Scientist: The target is UPF0102 protein GCM10011511_10800, from Bacteroidota.

Target sequence: MPSNTEIGSRGEMLAAQWLTKQGFDILKRNFRHGRYEVDIIAGRNAILHFIEVKSRRSITYGHPEESISRKKLEHILQGAAGWLCQWPGYRRVQYDVLAITIRNGAPPEYAFFEDVYL

Starting minibinder: SPEREKRKKAIIDILAEVKELIAKLEAKGSKRELVLNVLELSKKYVAKVEAKIANPKNYGSLSELQMLRAILVVINSILAKQQ

Backbone model:
């Protein structure tokens, strides 16, 4: 009987494990800075990845095209400003989405969409 | 102090780099809404910081230096894809 919060936390844990297997260094989970939130910040090949995790049990990453808003861009800039000073070796940033489908009695399924915003 | 003078120098240097990247990005002529928004926000931020440090008593802040660096990295990320 997991709550939606518990399902989301398990999705983020699964995401971190999967990303590690893909060669990412997990730098931060559940990042918050001001109004800016990012589920996972990870690094690979001198690229800093801001990764949003979506699970199928709440299947709504489908606000279609709304919204690449100026607020989203400002949030990416604020996140980058906070992290690039700590990790100066990263010279590029990406915004990615990792979709995880969680089904009873089956292994999770992963769909990774790189660089979906910039 | 020496530290705030060093910060102002860093801000001046990075402003020049950001302006050069803005010009490069404009020259690509992208019509993508993301690119147009990046250009608008970057130009506004550059103008704000330049206006502040035009006052000799204003050395700029660490937050401004950090944001200018973030702008530079975001524009570089976009330019890397627009070959």

Colleague: All structures and outcomes here are computed rather than measured, with changes in binding reflecting how a structure prediction model rates each mutant's interface.

Scientist: What do the binder edits Arg69Glu and Ser77Leu do?

Colleague: The predicted effect is negative, so the starting design remains the running best. Arg69 only grazes the target's Leu84 and Cys85, while Ser77 hydrogen-bonds to its Val93 backbone. Leucine's side chain cannot make that bond, which may matter, but the model cannot place this mutant reliably.

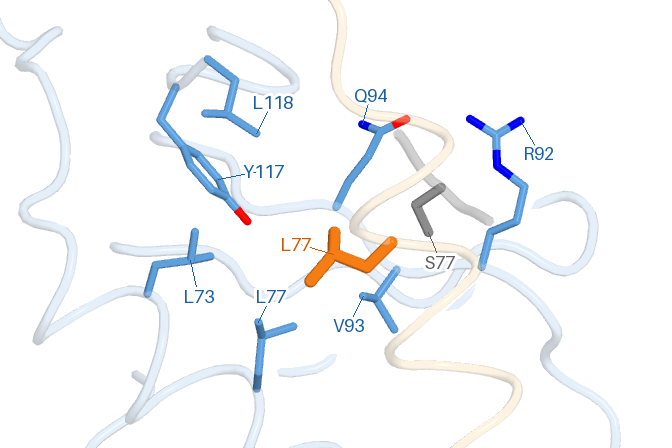
Ser77Leu near the target's Arg92, Val93 and Gln94, with the old side chain gray, the new one orange and target residues blue. Only one of the repeated predictions is pictured each time, with dashes for its possible hydrogen bonds; the text follows the consensus of the predictions, so the two can differ.

Scientist: And Glu40Lys with Arg69Glu?

Colleague: This mutant is less likely to bind, by the model. Glu40 forms a salt bridge with the target's Arg70, and lysine would turn attraction into repulsion. That is an inference, since the pose is uncertain and both edits reverse a charge.

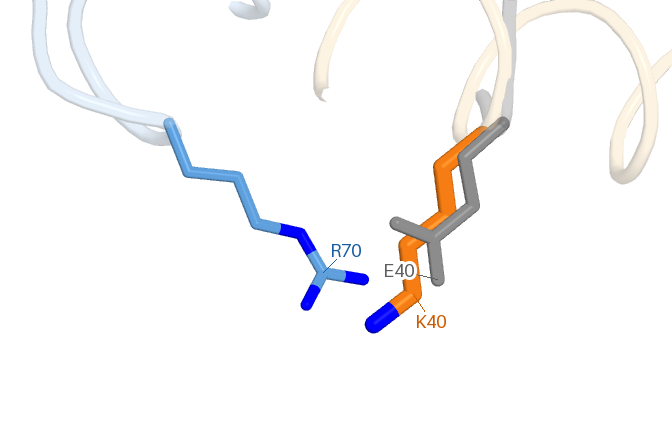
Glu40Lys beside the target's Arg70.

Scientist: What about Glu40Pro and Lys81Tyr?

Colleague: The predicted effect is negative, with no dependable pose. Two salt bridges are given up: Glu40 to the target's Arg70, and Lys81 to its Asp115. Proline could also distort the binder's second helix.

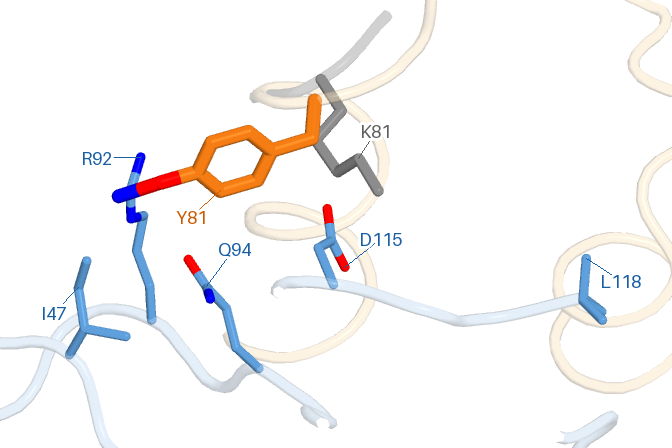
Lys81Tyr near the target's Asp115 and Leu118.

Scientist: How do Asn37Thr and Met67Val fare?

Colleague: By the model, binding becomes less likely. Asn37 has little contact to lose, but Met67 rests against the target's Leu77 and Gln78. Valine may be too short to reach them, though the new arrangement is unresolved.

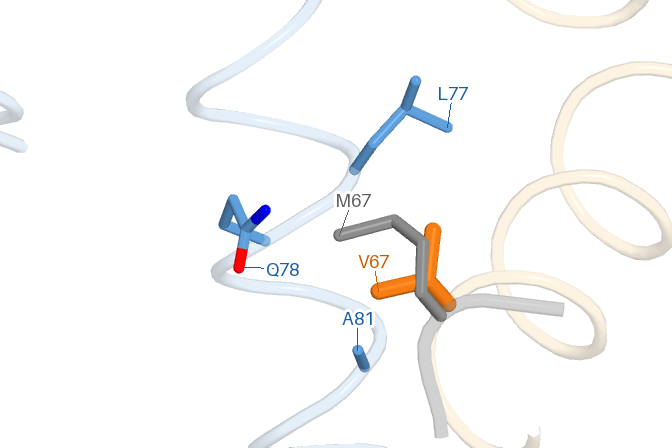
Met67Val facing the target's Leu77, Gln78 and Ala81.

Scientist: Take Ile78Val with Lys81Tyr.

Colleague: The predicted effect is negative, and the placement is doubtful. Ile78 merely brushes the target's Leu118, so I suspect the loss of Lys81's charge opposite its Asp115, although neither edit is isolated.

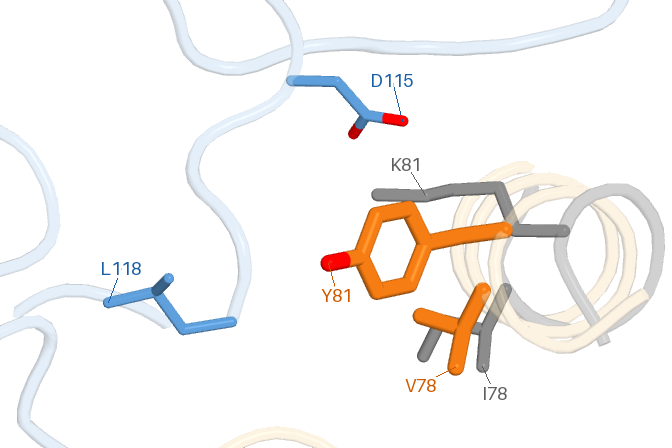
Lys81Tyr and Ile78Val by the target's Asp115 and Leu118.

Scientist: What happens with Arg32Lys, Glu40Asp, Arg69Tyr and Ser77Asp?

Colleague: The mutant is less likely to bind, by the model, so the starting design still stands. Arg32 hydrogen-bonds to the target's Leu118 backbone and Glu40 pairs with its Arg70, and their shorter replacements may not reach. Asp77 could also bring negative charge near the target's Asp115. Without a trustworthy pose, these remain guesses.

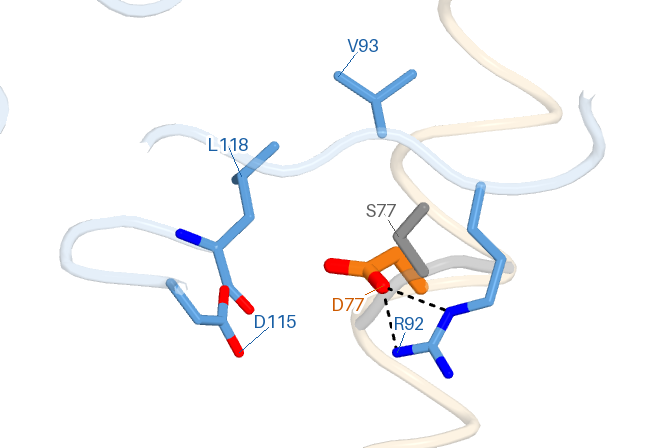
Ser77Asp near the target's Arg92, Val93 and Asp115.

Scientist: And Leu34Met with Val73Ala?

Colleague: The predicted effect is positive, making this the running best. Leu34 lies against the target's Tyr117 and Leu118, whereas Met34 spans Ile68 and Leu118. Val73 presses on the target's Leu84 and Arg91 through Val93, which alanine only skims. Perhaps a smaller residue lets the binder's third helix settle better, but the flexible methionine could equally be responsible.

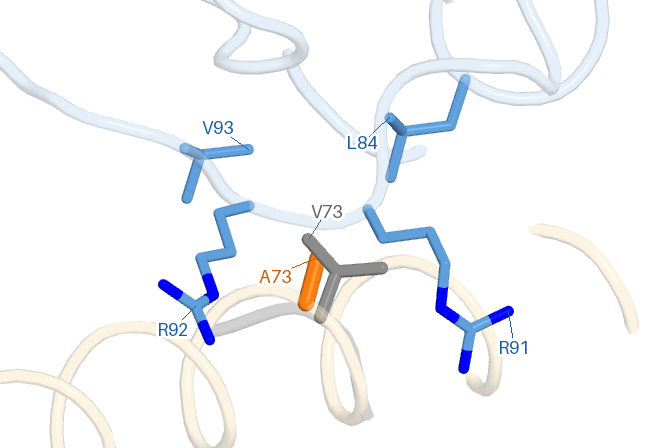
Val73Ala opposite the target's Leu84, Arg91, Arg92 and Val93.

Scientist: What do Leu41Tyr and Ser77Gln do on top of that?

Colleague: They make binding more likely, by the model, and both carry forward. Position 41 shifts from the target's Arg70 and Leu73 to its Leu77. Gln77 trades serine's backbone bond for hydrogen bonds to the target's Arg92, Gln94 and Asp115. A long amide that both donates and accepts seems suited to this mixed polar patch. The binder's Ala73 also now nestles against the target's Arg91 and Arg92.

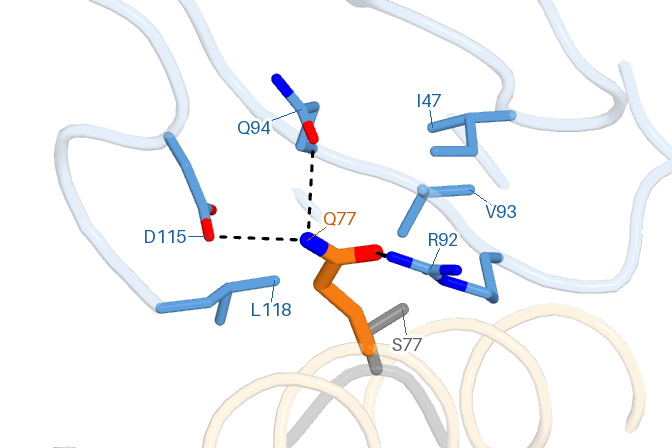
Ser77Gln among the target's Arg92, Gln94 and Asp115.

Scientist: Now Glu33Lys, Asn37Phe, Lys44Glu and Gln66Tyr?

Colleague: The predicted effect is positive, and all four join the running best. Lys33 and Phe37 turn glancing contacts into real packing, both on the target's Ile68, with the ring also covering Ser69 and Arg70. Lys44 has no stable partner, but Glu44 forms a salt bridge with that arginine. Tyr66 keeps glutamine's contacts with the target's Ala81 and Cys85. Burial and charge pairing may both contribute.

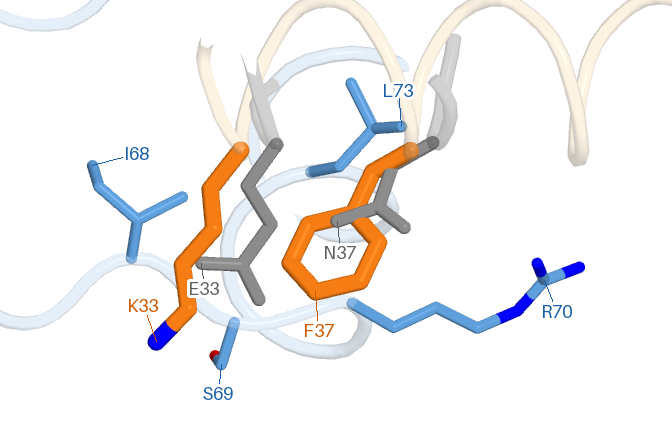
Asn37Phe and Glu33Lys along the target's Ile68, Ser69 and Arg70.

Scientist: How about Tyr41Ile, Tyr66Phe, Gln77Asn and Lys81Asn?

Colleague: By the model, this mutant is far less likely to bind, and its position is unclear. Asparagine may be too short for Gln77's hydrogen bonds, and cannot replace Lys81's salt bridge to the target's Asp115. Isoleucine also gives up a ring that lies along the target's helix from Arg70 to Leu77. None is kept.

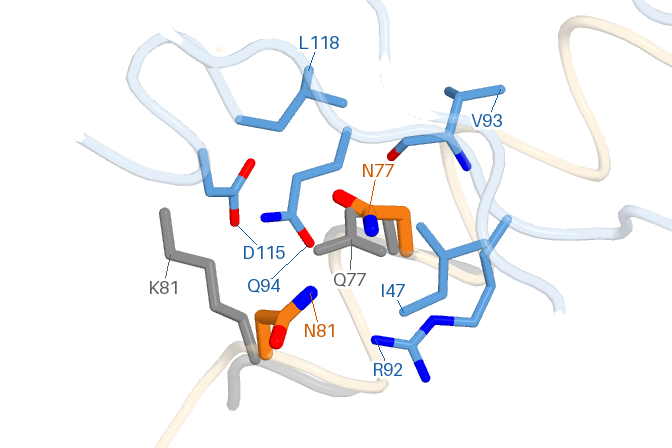
Gln77Asn and Lys81Asn, overlaid on the earlier design's pose, near the target's Arg92, Gln94 and Asp115.

Scientist: What about Val74Tyr alone?

Colleague: Its predicted effect is positive, so it enters the running best. Valine touches the target's Leu77 and Leu118, while tyrosine reaches Leu73, Ile76, Leu77, Val93 and Tyr95. The ring apparently fills a hydrophobic hollow between the target's helix and strand, and here the gain belongs to one edit.

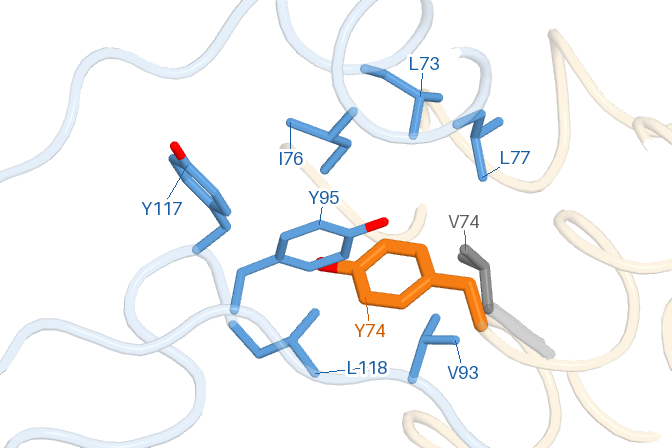
Val74Tyr among the target's Leu73, Ile76, Leu77, Val93 and Tyr95.

Scientist: And Phe37Ser, Glu44Ser, Arg69Tyr and Gln77Ile?

Colleague: The predicted effect is strongly negative, and all are dropped. The serines remove the ring over the target's Ile68 and a salt bridge to its Arg70, while isoleucine cannot reproduce Gln77's hydrogen bonds. With no reliable pose, I cannot apportion the loss.

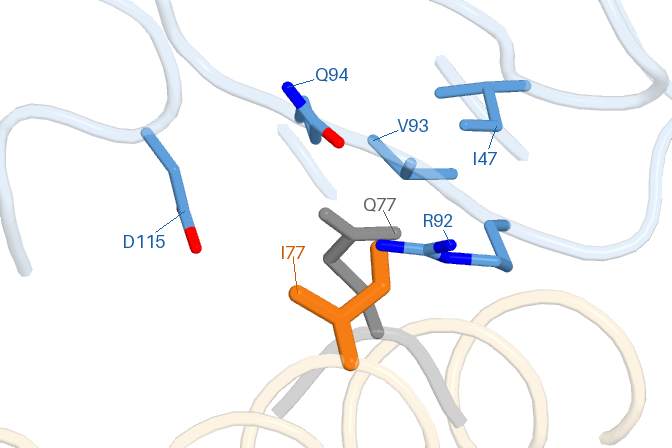
Gln77Ile facing the target's Arg92, Gln94 and Asp115.

Scientist: What comes of Met34Gln and Ala73Phe?

Colleague: Binding is much less likely, by the model, which finds no convincing arrangement. Met34 now sits among the target's Ile68, Leu73, Tyr117 and Leu118, a greasy setting for polar glutamine. Ala73 lies close against its Arg92 and Val93, where phenylalanine probably lacks room.

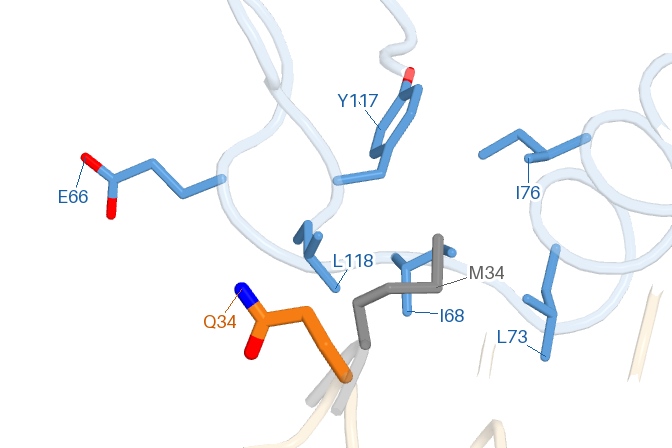
Met34Gln near the target's Ile68, Leu73, Tyr117 and Leu118.

Scientist: And Met34Leu with Ala73Asp?

Colleague: The predicted effect is strongly negative, leaving the running best unchanged. Leu34 keeps the target's Ile68 and Leu118 but loses Leu73 and Tyr117. Asp73 touches the target's Arg92 without forming a salt bridge, and loses Val93. Since the starting design accommodates leucine, I suspect the cost of confining a charge, though the edits are not separated.

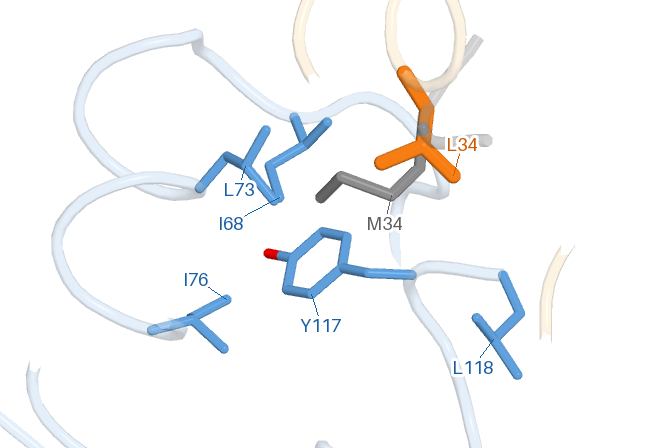
Met34Leu beside the target's Ile68, Leu73, Tyr117 and Leu118.

Scientist: What do Met67Trp and Arg69Leu do?

Colleague: This mutant is more likely to bind, by the model, and becomes the running best. Trp67 retains methionine's contacts with the target's Leu77 and Gln78 and adds Ala81. Leu69 settles against the target's Leu84 and Pro88, where arginine only grazes Leu84. More buried nonpolar surface is a plausible reason, although the binder's Ala70 and Tyr74 lose contact with the target's Leu77.

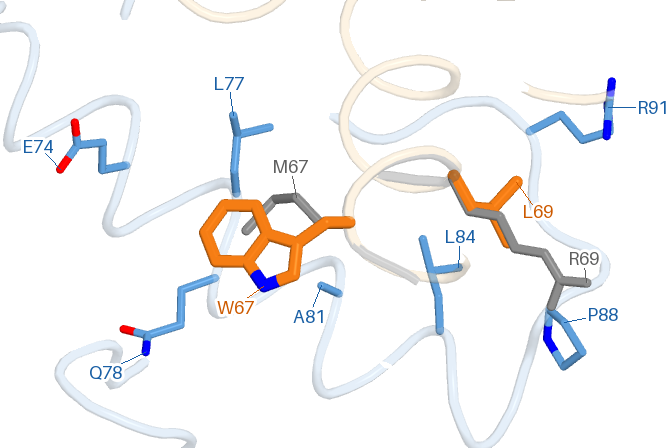
Met67Trp and Arg69Leu by the target's Leu77, Gln78, Ala81, Leu84 and Pro88.

Scientist: And Leu69Tyr by itself?

Colleague: The predicted effect is about neutral, so leucine stays. Tyrosine loses the target's Pro88 and hardly meets its Leu84, which suggests that this packing is dispensable. It also hints that Tyr69 is not the main problem in the earlier mutants carrying it.

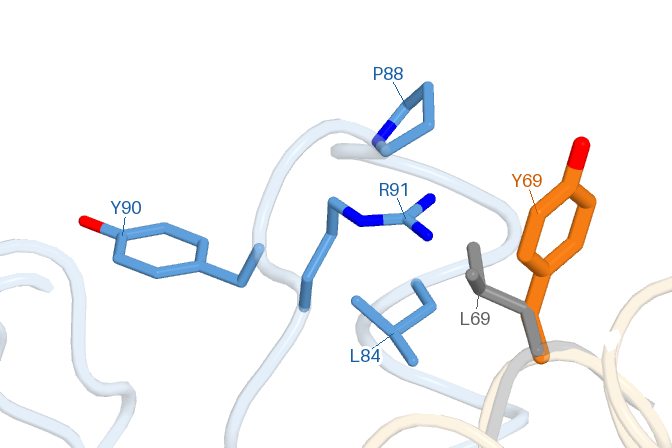
Leu69Tyr near the target's Leu84 and Pro88.

Scientist: What about Leu69Glu with Leu72Tyr?

Colleague: The predicted effect is sharply negative, with no credible pose, so neither is kept. Glutamate would put a charge by the target's nonpolar Leu84 and Pro88, and tyrosine may crowd its Arg91, where Leu72 rests. Every mutant with Glu69 fares worse, but each carries another edit.

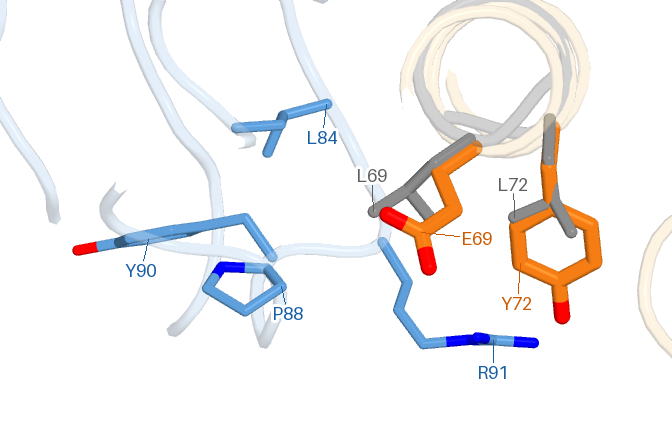
Leu69Glu and Leu72Tyr, overlaid on the earlier design's pose, near the target's Leu84, Pro88 and Arg91.

Scientist: Which design is best overall?

Colleague: The one completed by Met67Trp and Arg69Leu. It also carries Glu33Lys, Leu34Met, Asn37Phe, Leu41Tyr, Lys44Glu, Gln66Tyr, Val73Ala, Val74Tyr and Ser77Gln. By the model, it is far more likely to bind than the starting design, and its interface is predicted with confidence.

Final sequence: SPEREKRKKAIIDILAEVKELIAKLEAKGSKRKMVLFVLEYSKEYVAKVEAKIANPKNYGSLSELYWLLAILAYINQILAKQQ

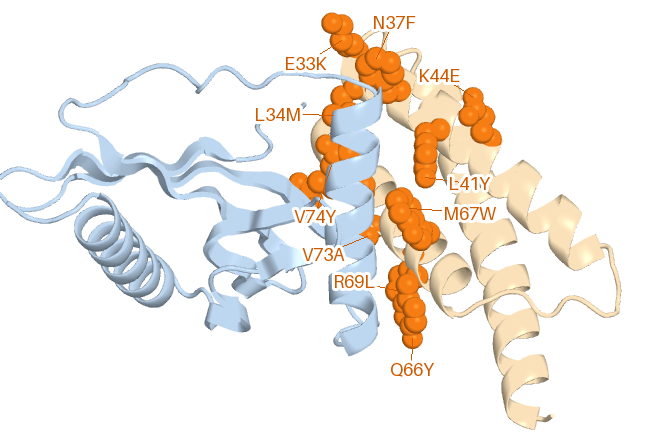
The final complex, with the target pale blue, the binder pale orange and side chains that differ from the start as orange spheres.

Scientist: So what does this target want from a binder?

Colleague: The predictions favor two helices with a hydrophobic center and matched polar edges. Tyrosine at binder position 74 has the clearest support, reaching between the target's helix and strand. Around it, they favor methionine at 34 and aromatic rings at 37, 41, 66 and 67, covering the target's Ile68 and its helix through Cys85. Position 73 seems best kept small, against the target's Arg92 and Val93, while 69 accepts leucine or tyrosine.

At the edges, they favor binder glutamates at 40 and 44 for the target's Arg70, Gln77 for its Arg92, Gln94 and Asp115, Lys81 for Asp115, and Arg32 for the Leu118 backbone.

They disfavor breaking those salt bridges, nonpolar or shorter substitutes for Gln77, a polar residue at 34, bulk or charge at 73, and glutamate at 69. Most of these preferences come from combined edits, so each is tentative on its own.